# Interface substitutions in a minibinder against a Frankiaceae pyrophosphorylase

The target was a pyrophosphorylase from Frankiaceae, possibly a single domain of it.

Target sequence: MRTVTTPAAMQAAARMGQLLPGLQTTAMNLINHGNTLADPRNWEGPKAQIFRGQIWPEVQHALTDLHSNLTELARGITEINRRTAAAGS

Starting minibinder: MEPPDFDSEEDFDRALEEAAAEDPPDGILASLARFWKAVRRFVDDPEVRREVRDDAKEAFRLVLEFLS

Backbone model:
């Protein structure tokens, strides 16, 4: 009889699965609100120009990279758990 | 009143150093540091709309929780 994945791996996958939807929602909110602020029809001025020209593009890129990396990590752990469970059936 | 866990740039910097000590997976620490580098330019700037600043703080907190 083969045991499924370790308890630690299962707990990590569960925690990541619970956190990832919230991160996705917060990332969507940040992108929507930041894009609104980066639109010169909604906000103008010296700070607004710096925000939309320099700050906001860097935030979008970094956030997208973070979300992608975390999603890939969560997917990899879920796949390991799934393969191990299938092998034990 | 619902302040985030982060009151200043020092709090973010400390949290990032603590995350680094946890030996996080490939590239995620670098991505988080890059995110913070971008966010620090506006996170405490009252000229930037509060909801954007709060969204950024929440995203940072969630990533830290993800790594913990």
């Amino acid at each position: 009889m083969r045991t499924v994945t370790t308890p630690a791996a299962m707990q990590a996958a569960a925690r990541m699965g619970q956190l990832l939807p919230g991160l996705q929602t917060t990332a969507m909110n940040l992108i929507n609100h930041g894009n609104t602020l980066a639109d010169p029809r909604n906000w103008e001025g010296p700070k607004a120009q710096i925000f939309r020209g320099q700050i906001w593009p860097e935030v979008q890129h970094a956030l997208t990279d973070l979300h992608s990396n975390l999603t890939e990590l969560a997917r990899g752990i879920t796949e390991i758990n799934r393969r191990t469970a299938a092998a034990g059936s | 009143m619902e302040p985030p866990d982060f009151d200043s740039e020092e709090d973010f910097d400390r949290a990032l150093e603590e995350a680094a000590a946890e030996d996080p997976p490939d590239g995620i620490l670098a991505s988080l540091a890059r995110f913070w580098k971008a966010v620090r330019r506006f996170v405490d700037d009252p000229e930037v709309r509060r909801e954007v600043r709060d969204d950024a703080k929440e995203a940072f907190r969630l990533v830290l929780e993800f790594l913990s």

All structures and binding changes described here were predicted by computation, and none was observed experimentally.

## Ile28Leu and Arg49Met

The Ile28Leu/Arg49Met mutant was predicted to bind worse than the starting design, which remained the template. In binder helix 2, Ile28 had rested against target Leu70 and Leu73, whereas leucine met target Leu66 in a shifted pose. In helix 3, Arg49 had touched target Leu37, but methionine found no steady partner. Binder Ser31 and Arg34 also lost their polar links to the target, which may have contributed.

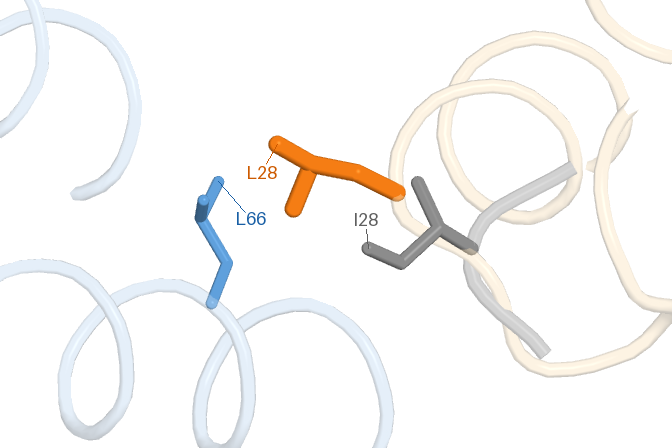
Ile28Leu beside target Leu66, with the old binder overlaid on the new pose; old side chains are gray, new ones orange and target residues blue. Only one of the repeated predictions is pictured each time, with dashes for its possible hydrogen bonds; a bond that most other predictions lack is treated as absent in the text.

## Arg41Ile and Arg49Trp

With Arg41Ile and Arg49Trp, predicted affinity fell sharply. Binder Arg41, in helix 2, had hydrogen-bonded to target Gln54 and touched Ile55, while binder Arg49 lay against target Leu37. An isoleucine side chain cannot make that bond, and tryptophan is bulky and rigid, but the mutant could not be placed reliably, leaving the cause uncertain.

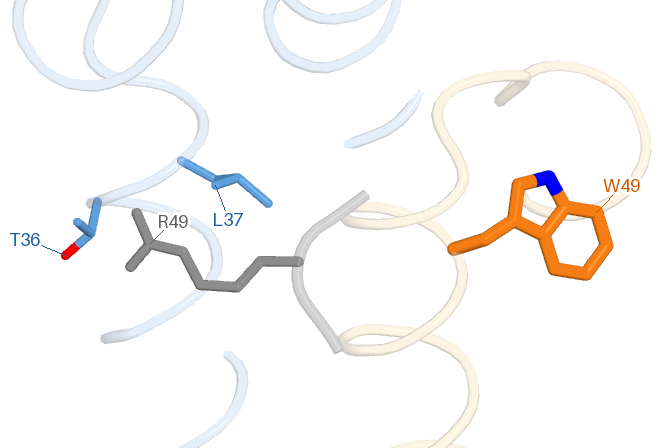
Arg49Trp, overlaid on the template's pose, near target Thr36 and Leu37.

## Ala38Val and Val39Leu

Ala38Val with Val39Leu gave a large predicted loss. In binder helix 2, Ala38 had sat against target Glu58 and Val59, and binder Val39 only grazed the latter. No dependable complex emerged. Both substitutions added bulk, so crowding where the helices approached each other was a plausible explanation.

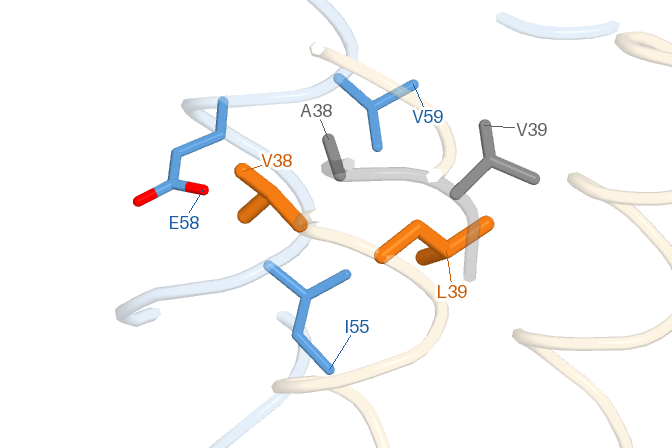
Ala38Val and Val39Leu, placed on the template's pose, with target Ile55, Glu58 and Val59.

## Glu58Gln and Phe66Asp

The Glu58Gln/Phe66Asp mutant greatly underperformed in silico, and its binding mode was unresolved. In binder helix 3, Glu58 had touched target Thr26, and Phe66 had covered target Met16, Leu19, Leu20 and Leu70. A carboxylate facing that hydrophobic patch probably cost more than the conservative change to glutamine, although neither was tested alone.

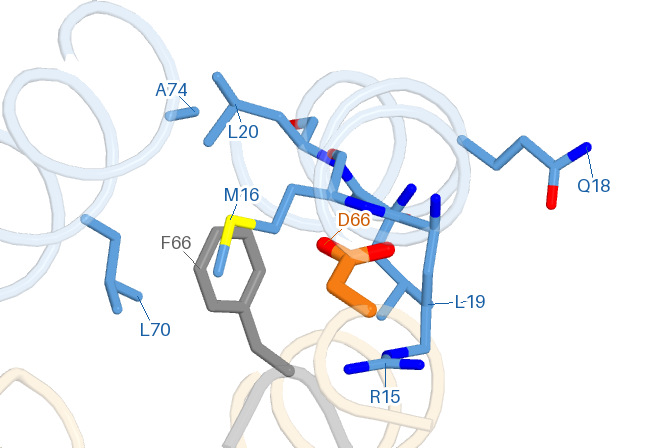
Phe66Asp on the template's pose, among target residues including Met16, Leu19, Leu20 and Leu70.

## Arg34Thr and Phe35Trp

Together, Arg34Thr and Phe35Trp were predicted to be very harmful. In binder helix 2, Arg34 had formed a salt bridge with target Asp65, and Phe35 had nestled among target Leu30, Ala62, Leu63 and Leu66. The mutant had no convincing placement. Threonine removed the charge, and the larger indole ring may not have fitted.

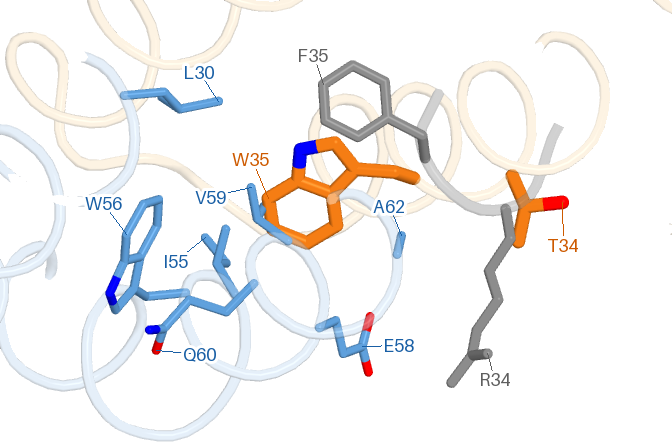
Phe35Trp and Arg34Thr on the template's pose, with target residues including Leu30, Trp56, Val59 and Ala62.

## Glu47Val and Val52Leu

The mutant carrying Glu47Val and Val52Leu was predicted to bind far worse. Early in binder helix 3, Glu47 had lain against target Lys47, and binder Val52 against target His33 and Leu37. Lost charge complementarity or crowding by the longer leucine could have been responsible, but there was no trustworthy structure to distinguish them.

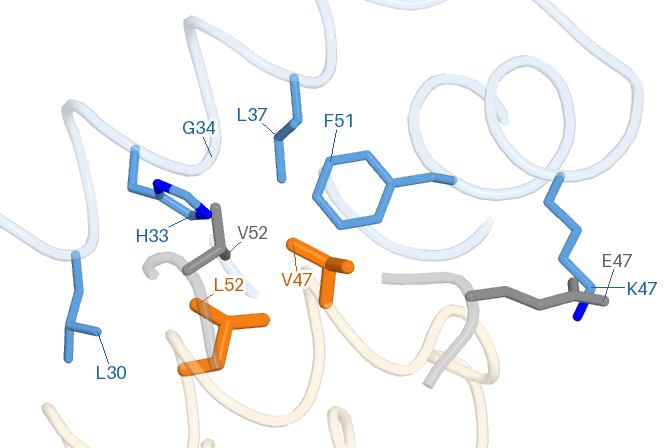
Val52Leu and Glu47Val, with target residues including His33, Leu37 and Lys47.

## Phe35Met and Glu51Asn

Phe35Met with Glu51Asn left predicted affinity about the same and was not retained. The pose shifted, with binder Met35 keeping target Leu30 and now reaching His33, Trp56 and Val59. In binder helix 3, Asn51 only brushed target His33, which glutamate had contacted more fully. A flexible hydrophobic chain apparently could stand in for the ring.

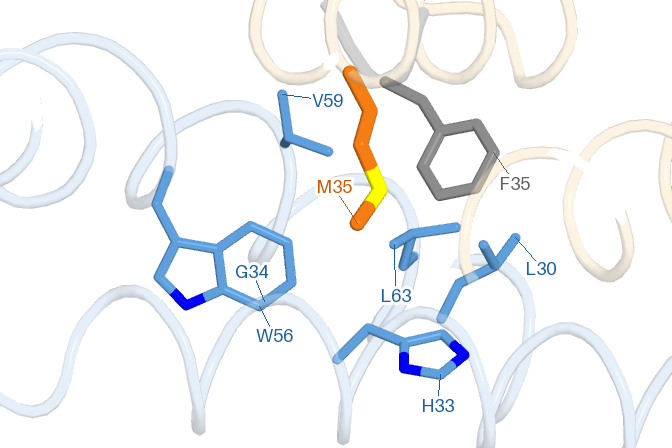
Phe35Met near target Leu30, His33, Trp56 and Val59, with the old binder overlaid on the new pose.

## Asp45Met, Glu58Asp and Leu62Met

Combining Asp45Met, Glu58Asp and Leu62Met produced a large predicted loss and no well-defined complex. Asp45, in a binder loop, had formed a salt bridge with target Lys47, while binder Glu58 and Leu62 touched target Thr26 and Leu23, respectively. Removing the ion pair may have mattered, but its effect was inseparable from the helix 3 changes.

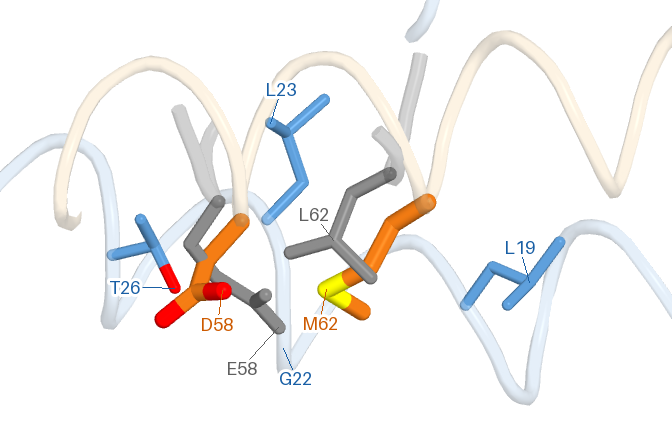
Leu62Met and Glu58Asp on the template's pose, facing target Leu19, Gly22, Leu23 and Thr26.

## Leu32Ile, Phe42Lys and Asp55Tyr

After Leu32Ile, Phe42Lys and Asp55Tyr, predicted affinity fell steeply and the binder's position became uncertain. Binder Leu32 had touched target Leu66, and binder Phe42 had lain on target Phe51, Ile55 and Val59. Binder Asp55 had hydrogen-bonded to target His33. Lysine plausibly suited the nonpolar patch poorly, and tyrosine may have been too large for the aspartate's site.

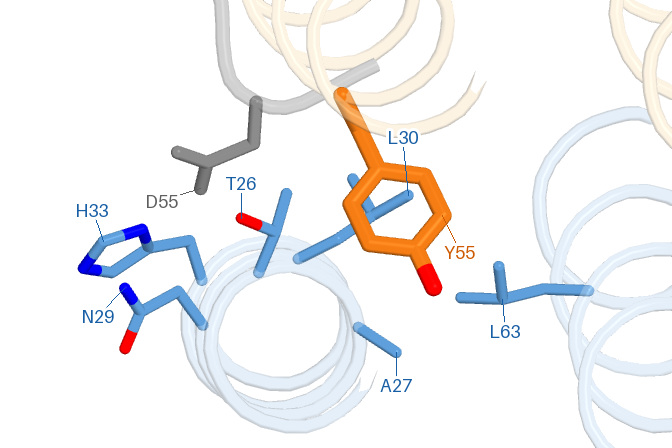
Asp55Tyr on the template's pose, with target residues including Asn29, Leu30 and His33.

## Ser31Leu, Phe35Tyr and Val48Phe

The Ser31Leu/Phe35Tyr/Val48Phe mutant outperformed the starting design in silico and became the template. Binder Ser31 had hydrogen-bonded to target Asn69; in a shifted pose, leucine instead met target Val59, Ala62 and Leu63. Binder Tyr35 settled among target Leu30, Trp56, Val59 and Leu63, its added hydroxyl allowing hydrogen bonds to the backbone of Leu30 and Gly34. In binder helix 3, Phe48 covered target His33, Thr36 and Leu37, whereas valine had scarcely reached the target. Together, these contacts apparently outweighed losses that included the salt bridge from binder Arg34 to target Asp65.

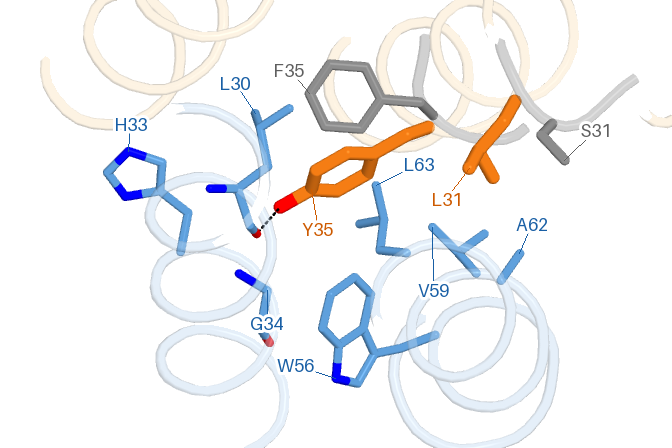
Phe35Tyr and Ser31Leu near target Leu30, Gly34, Trp56, Val59 and Ala62, with the old binder overlaid on the new pose.

## Arg34Ala, Tyr35Thr and Phe66Val

Arg34Ala, Tyr35Thr and Phe66Val were jointly predicted to be very harmful to the new template, and gave no reliable pose. Binder Arg34 had only skimmed target Ala62, so the lost rings were likelier causes. Threonine was probably too short to replace tyrosine's packing and hydrogen bonds, and valine offered less surface to target Met16, Leu19 and Leu20.

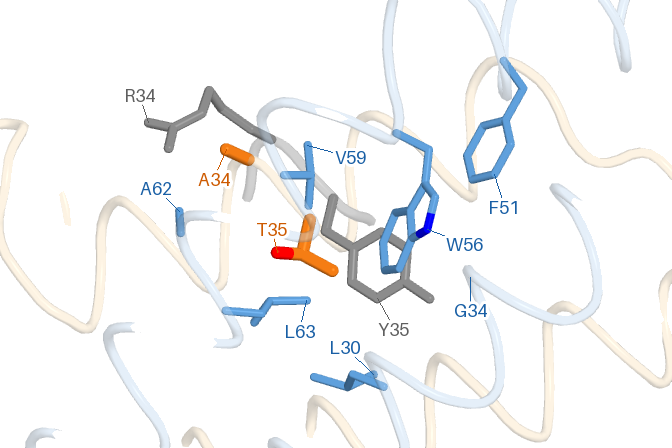
Tyr35Thr and Arg34Ala, with target residues including Leu30, Gly34, Trp56 and Ala62.

## Arg41Ile, Asp55Pro and Leu62Phe

The Arg41Ile/Asp55Pro/Leu62Phe mutant was predicted to bind much worse, with no settled orientation. Binder Arg41 had been marginal, but Asp55 had hydrogen-bonded to target Asn29 and His33, and binder Leu62 had fitted against target Gly22 and Leu23. Proline could not supply those bonds and may have distorted helix 3, while phenylalanine may have crowded its site.

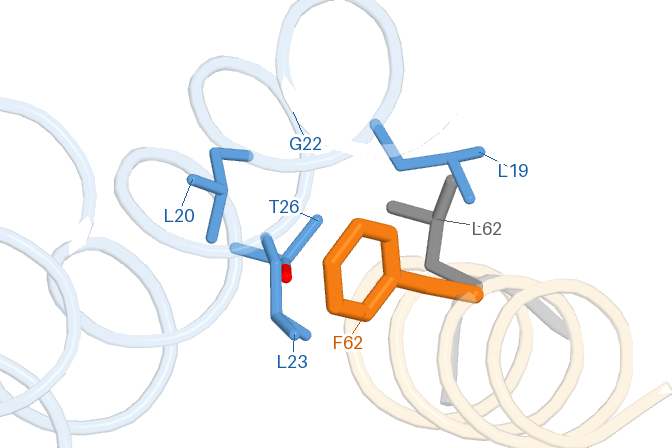
Leu62Phe on the template's pose, with target residues including Leu19, Gly22 and Leu23.

## Ala38Phe, Phe42Asp and Ala56Asn

Ala38Phe, Phe42Asp and Ala56Asn together lowered predicted affinity. Binder Phe38 kept alanine's contacts with target Phe51 and Ile55 and added Trp43 and Lys47. Binder Asp42 gave up target Ile50 and Ile55 but formed a salt bridge with Lys47, while binder position 56 stayed peripheral. Binder Leu31 and Tyr35 both lost target Leu63, yet these mixed changes did not clearly explain the result.

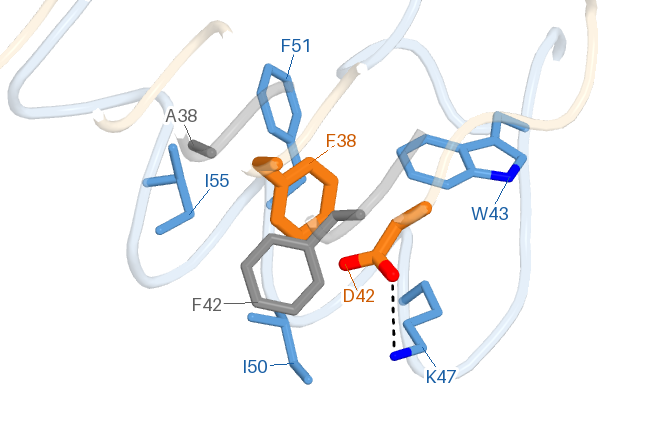
Ala38Phe and Phe42Asp beside target Trp43, Lys47, Ile50, Phe51 and Ile55.

## Leu32Tyr, Tyr35Thr and Phe48Asn

The Leu32Tyr/Tyr35Thr/Phe48Asn mutant underperformed severely in silico and could not be positioned with confidence. Binder Leu32 had hardly touched target Leu30, whereas binder Tyr35 and Phe48 had been extensively engaged. Small polar replacements probably left the target's surfaces around Trp56 and Leu37 uncovered, consistent with the earlier mutant containing Tyr35Thr.

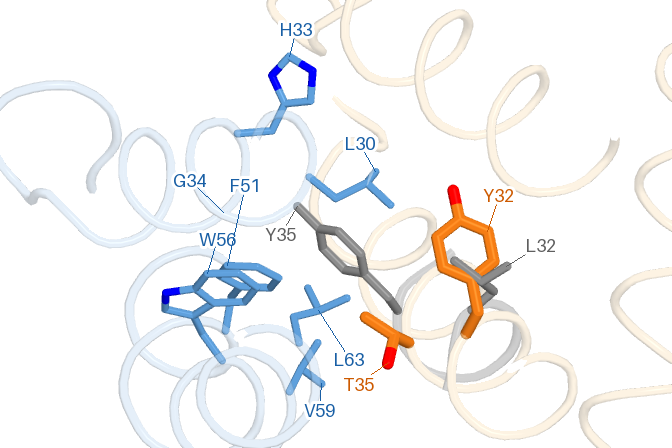
Tyr35Thr and Leu32Tyr on the template's pose, with target residues including Leu30, Gly34 and Trp56.

## Ala59Gln and Phe66Leu

Ala59Gln with Phe66Leu gave a predicted gain, and both entered the template. In binder helix 3, Ala59 had barely reached the target, whereas the longer glutamine hydrogen-bonded to target Thr26 and the backbone of Leu23. Binder Leu66 kept hydrophobic contact with target Met16 and Leu19 but lost Leu20. The new bonds may have outweighed that reduction in packing.

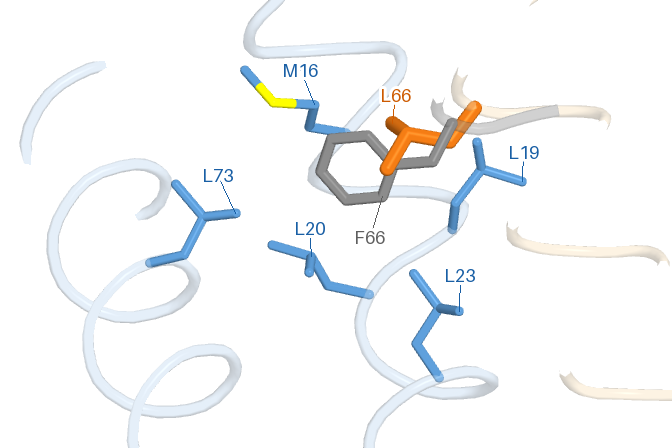
Phe66Leu, with target residues including Met16, Leu19 and Leu20.

## Gln59Leu and Val63Leu

With Gln59Leu and Val63Leu, predicted affinity rose, and this mutant became the template. Binder Leu59 exchanged glutamine's hydrogen bonds for nonpolar contact with target Leu30 and Leu66. Binder Leu63 rested on target Leu23, which valine had only grazed. Contacts along helix 2 also rearranged. This leucine-rich part of the target appeared to reward hydrophobic reach, though neither substitution could be credited alone.

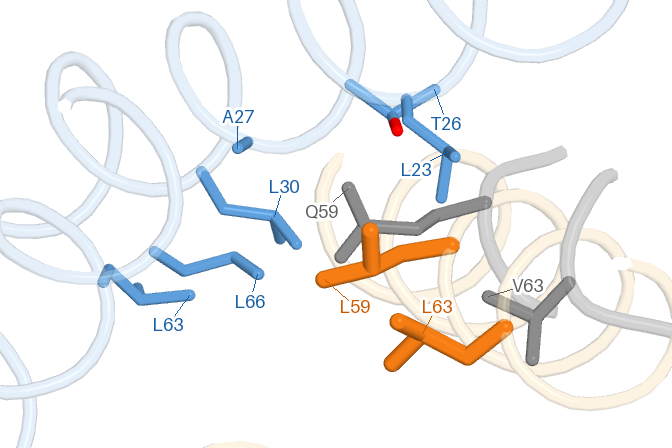
Gln59Leu and Val63Leu, with target residues including Leu23, Thr26, Leu30 and Leu66.

## Tyr35Phe and Phe42Asp

The pair Tyr35Phe and Phe42Asp was predicted to be harmless but no improvement, so the template stood. Binder Phe35 lost the hydrogen bonds to the target backbone while preserving most of tyrosine's packing. Binder Asp42 still touched target Trp43 and Lys47, though no longer Ile50. This suggested that the ring at position 35 mattered more than its hydroxyl.

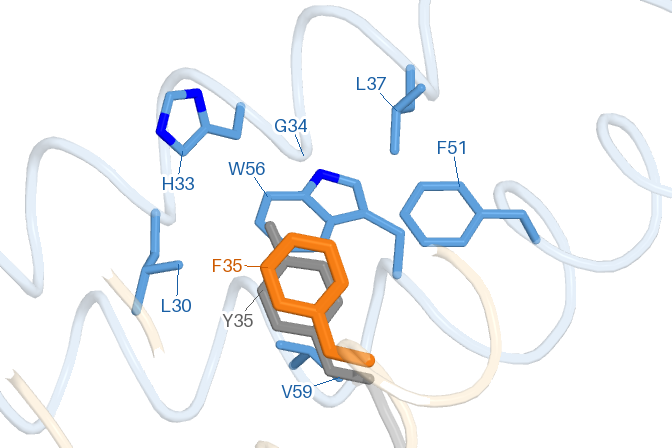
Tyr35Phe, with target residues including Leu30, Gly34, Phe51, Trp56 and Val59.

## Leu31Ala, Tyr35Phe and Phe42Asp

The Leu31Ala/Tyr35Phe/Phe42Asp mutant roughly matched the template in silico and was not adopted. Binder Ala31 kept target Val59 but lost Glu58, binder Phe35 remained well packed, and binder Asp42 formed a salt bridge with target Lys47. Only Leu31Ala distinguished it from the preceding mutant, so leucine seemed dispensable there in this background.

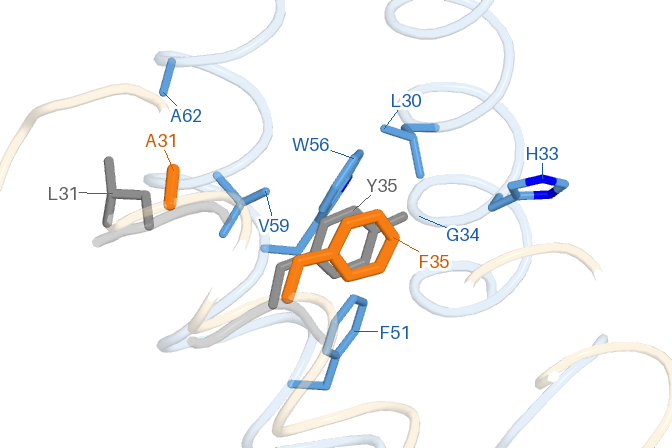
Tyr35Phe and Leu31Ala, with target residues including Leu30, Trp56, Val59 and Ala62.

## Leu31Met, Leu62Met and Leu63Val

Leu31Met, Leu62Met and Leu63Val brought a predicted loss and were discarded. Binder Met31 and Met62 kept the leucines' partners and added target Ala62 and Thr26, respectively. However, binder Val63 largely withdrew from target Leu23, and binder Asp55 lost its hydrogen bond to target Asn29. Those losses, or the cost of ordering flexible methionines, may have outweighed the added contacts.

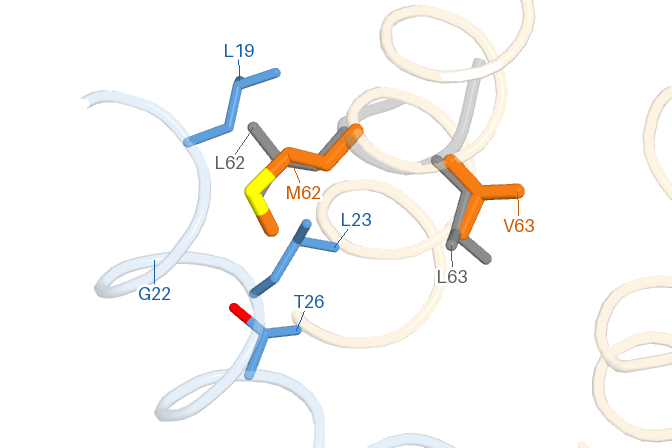
Leu62Met and Leu63Val beside target Leu19, Gly22, Leu23 and Thr26.

## Final design and the target's preferences

The best design was the template established by Gln59Leu and Val63Leu. It was predicted to bind far better than the starting design, in a confidently modelled complex, and differed from it by Ser31Leu, Phe35Tyr, Val48Phe, Ala59Leu, Val63Leu and Phe66Leu.

Final sequence: MEPPDFDSEEDFDRALEEAAAEDPPDGILALLARYWKAVRRFVDDPEFRREVRDDAKELFRLLLELLS

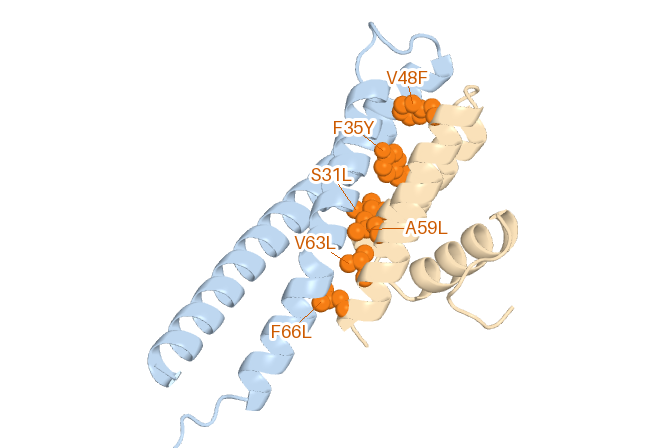
The final complex, with the target pale blue, the binder pale orange and side chains that differ from the start as orange spheres.

The predictions favored a largely hydrophobic face spanning binder helices 2 and 3, although preferences at individual positions were mostly inferred from combined substitutions. On helix 2, they favored tyrosine or phenylalanine at position 35, against target Leu30, Gly34, Phe51, Trp56 and Val59; methionine was tolerated in the starting background. Binder Ile28 and a small Ala38 flanked this site. Binder positions 31 and 42 were more permissive, accepting alanine and aspartate, respectively, in the final background.

On helix 3, the predictions favored phenylalanine at binder position 48, over target His33, Thr36 and Leu37. They also favored leucines at binder positions 59, 62, 63 and 66, along the target's nonpolar strip of Met16, Leu19, Leu23 and Leu30. Polar contacts complemented this packing in the final model: binder Asp55 hydrogen-bonded to target Asn29 and His33, and binder Arg34 paired with target Glu58.

The binder changes to avoid, judging by the combinations with predicted losses, included threonine or tryptophan at 35, larger residues at 38, lysine at 42, asparagine at 48, proline or tyrosine at 55, a return to valine at 63, and aspartate or valine at 66.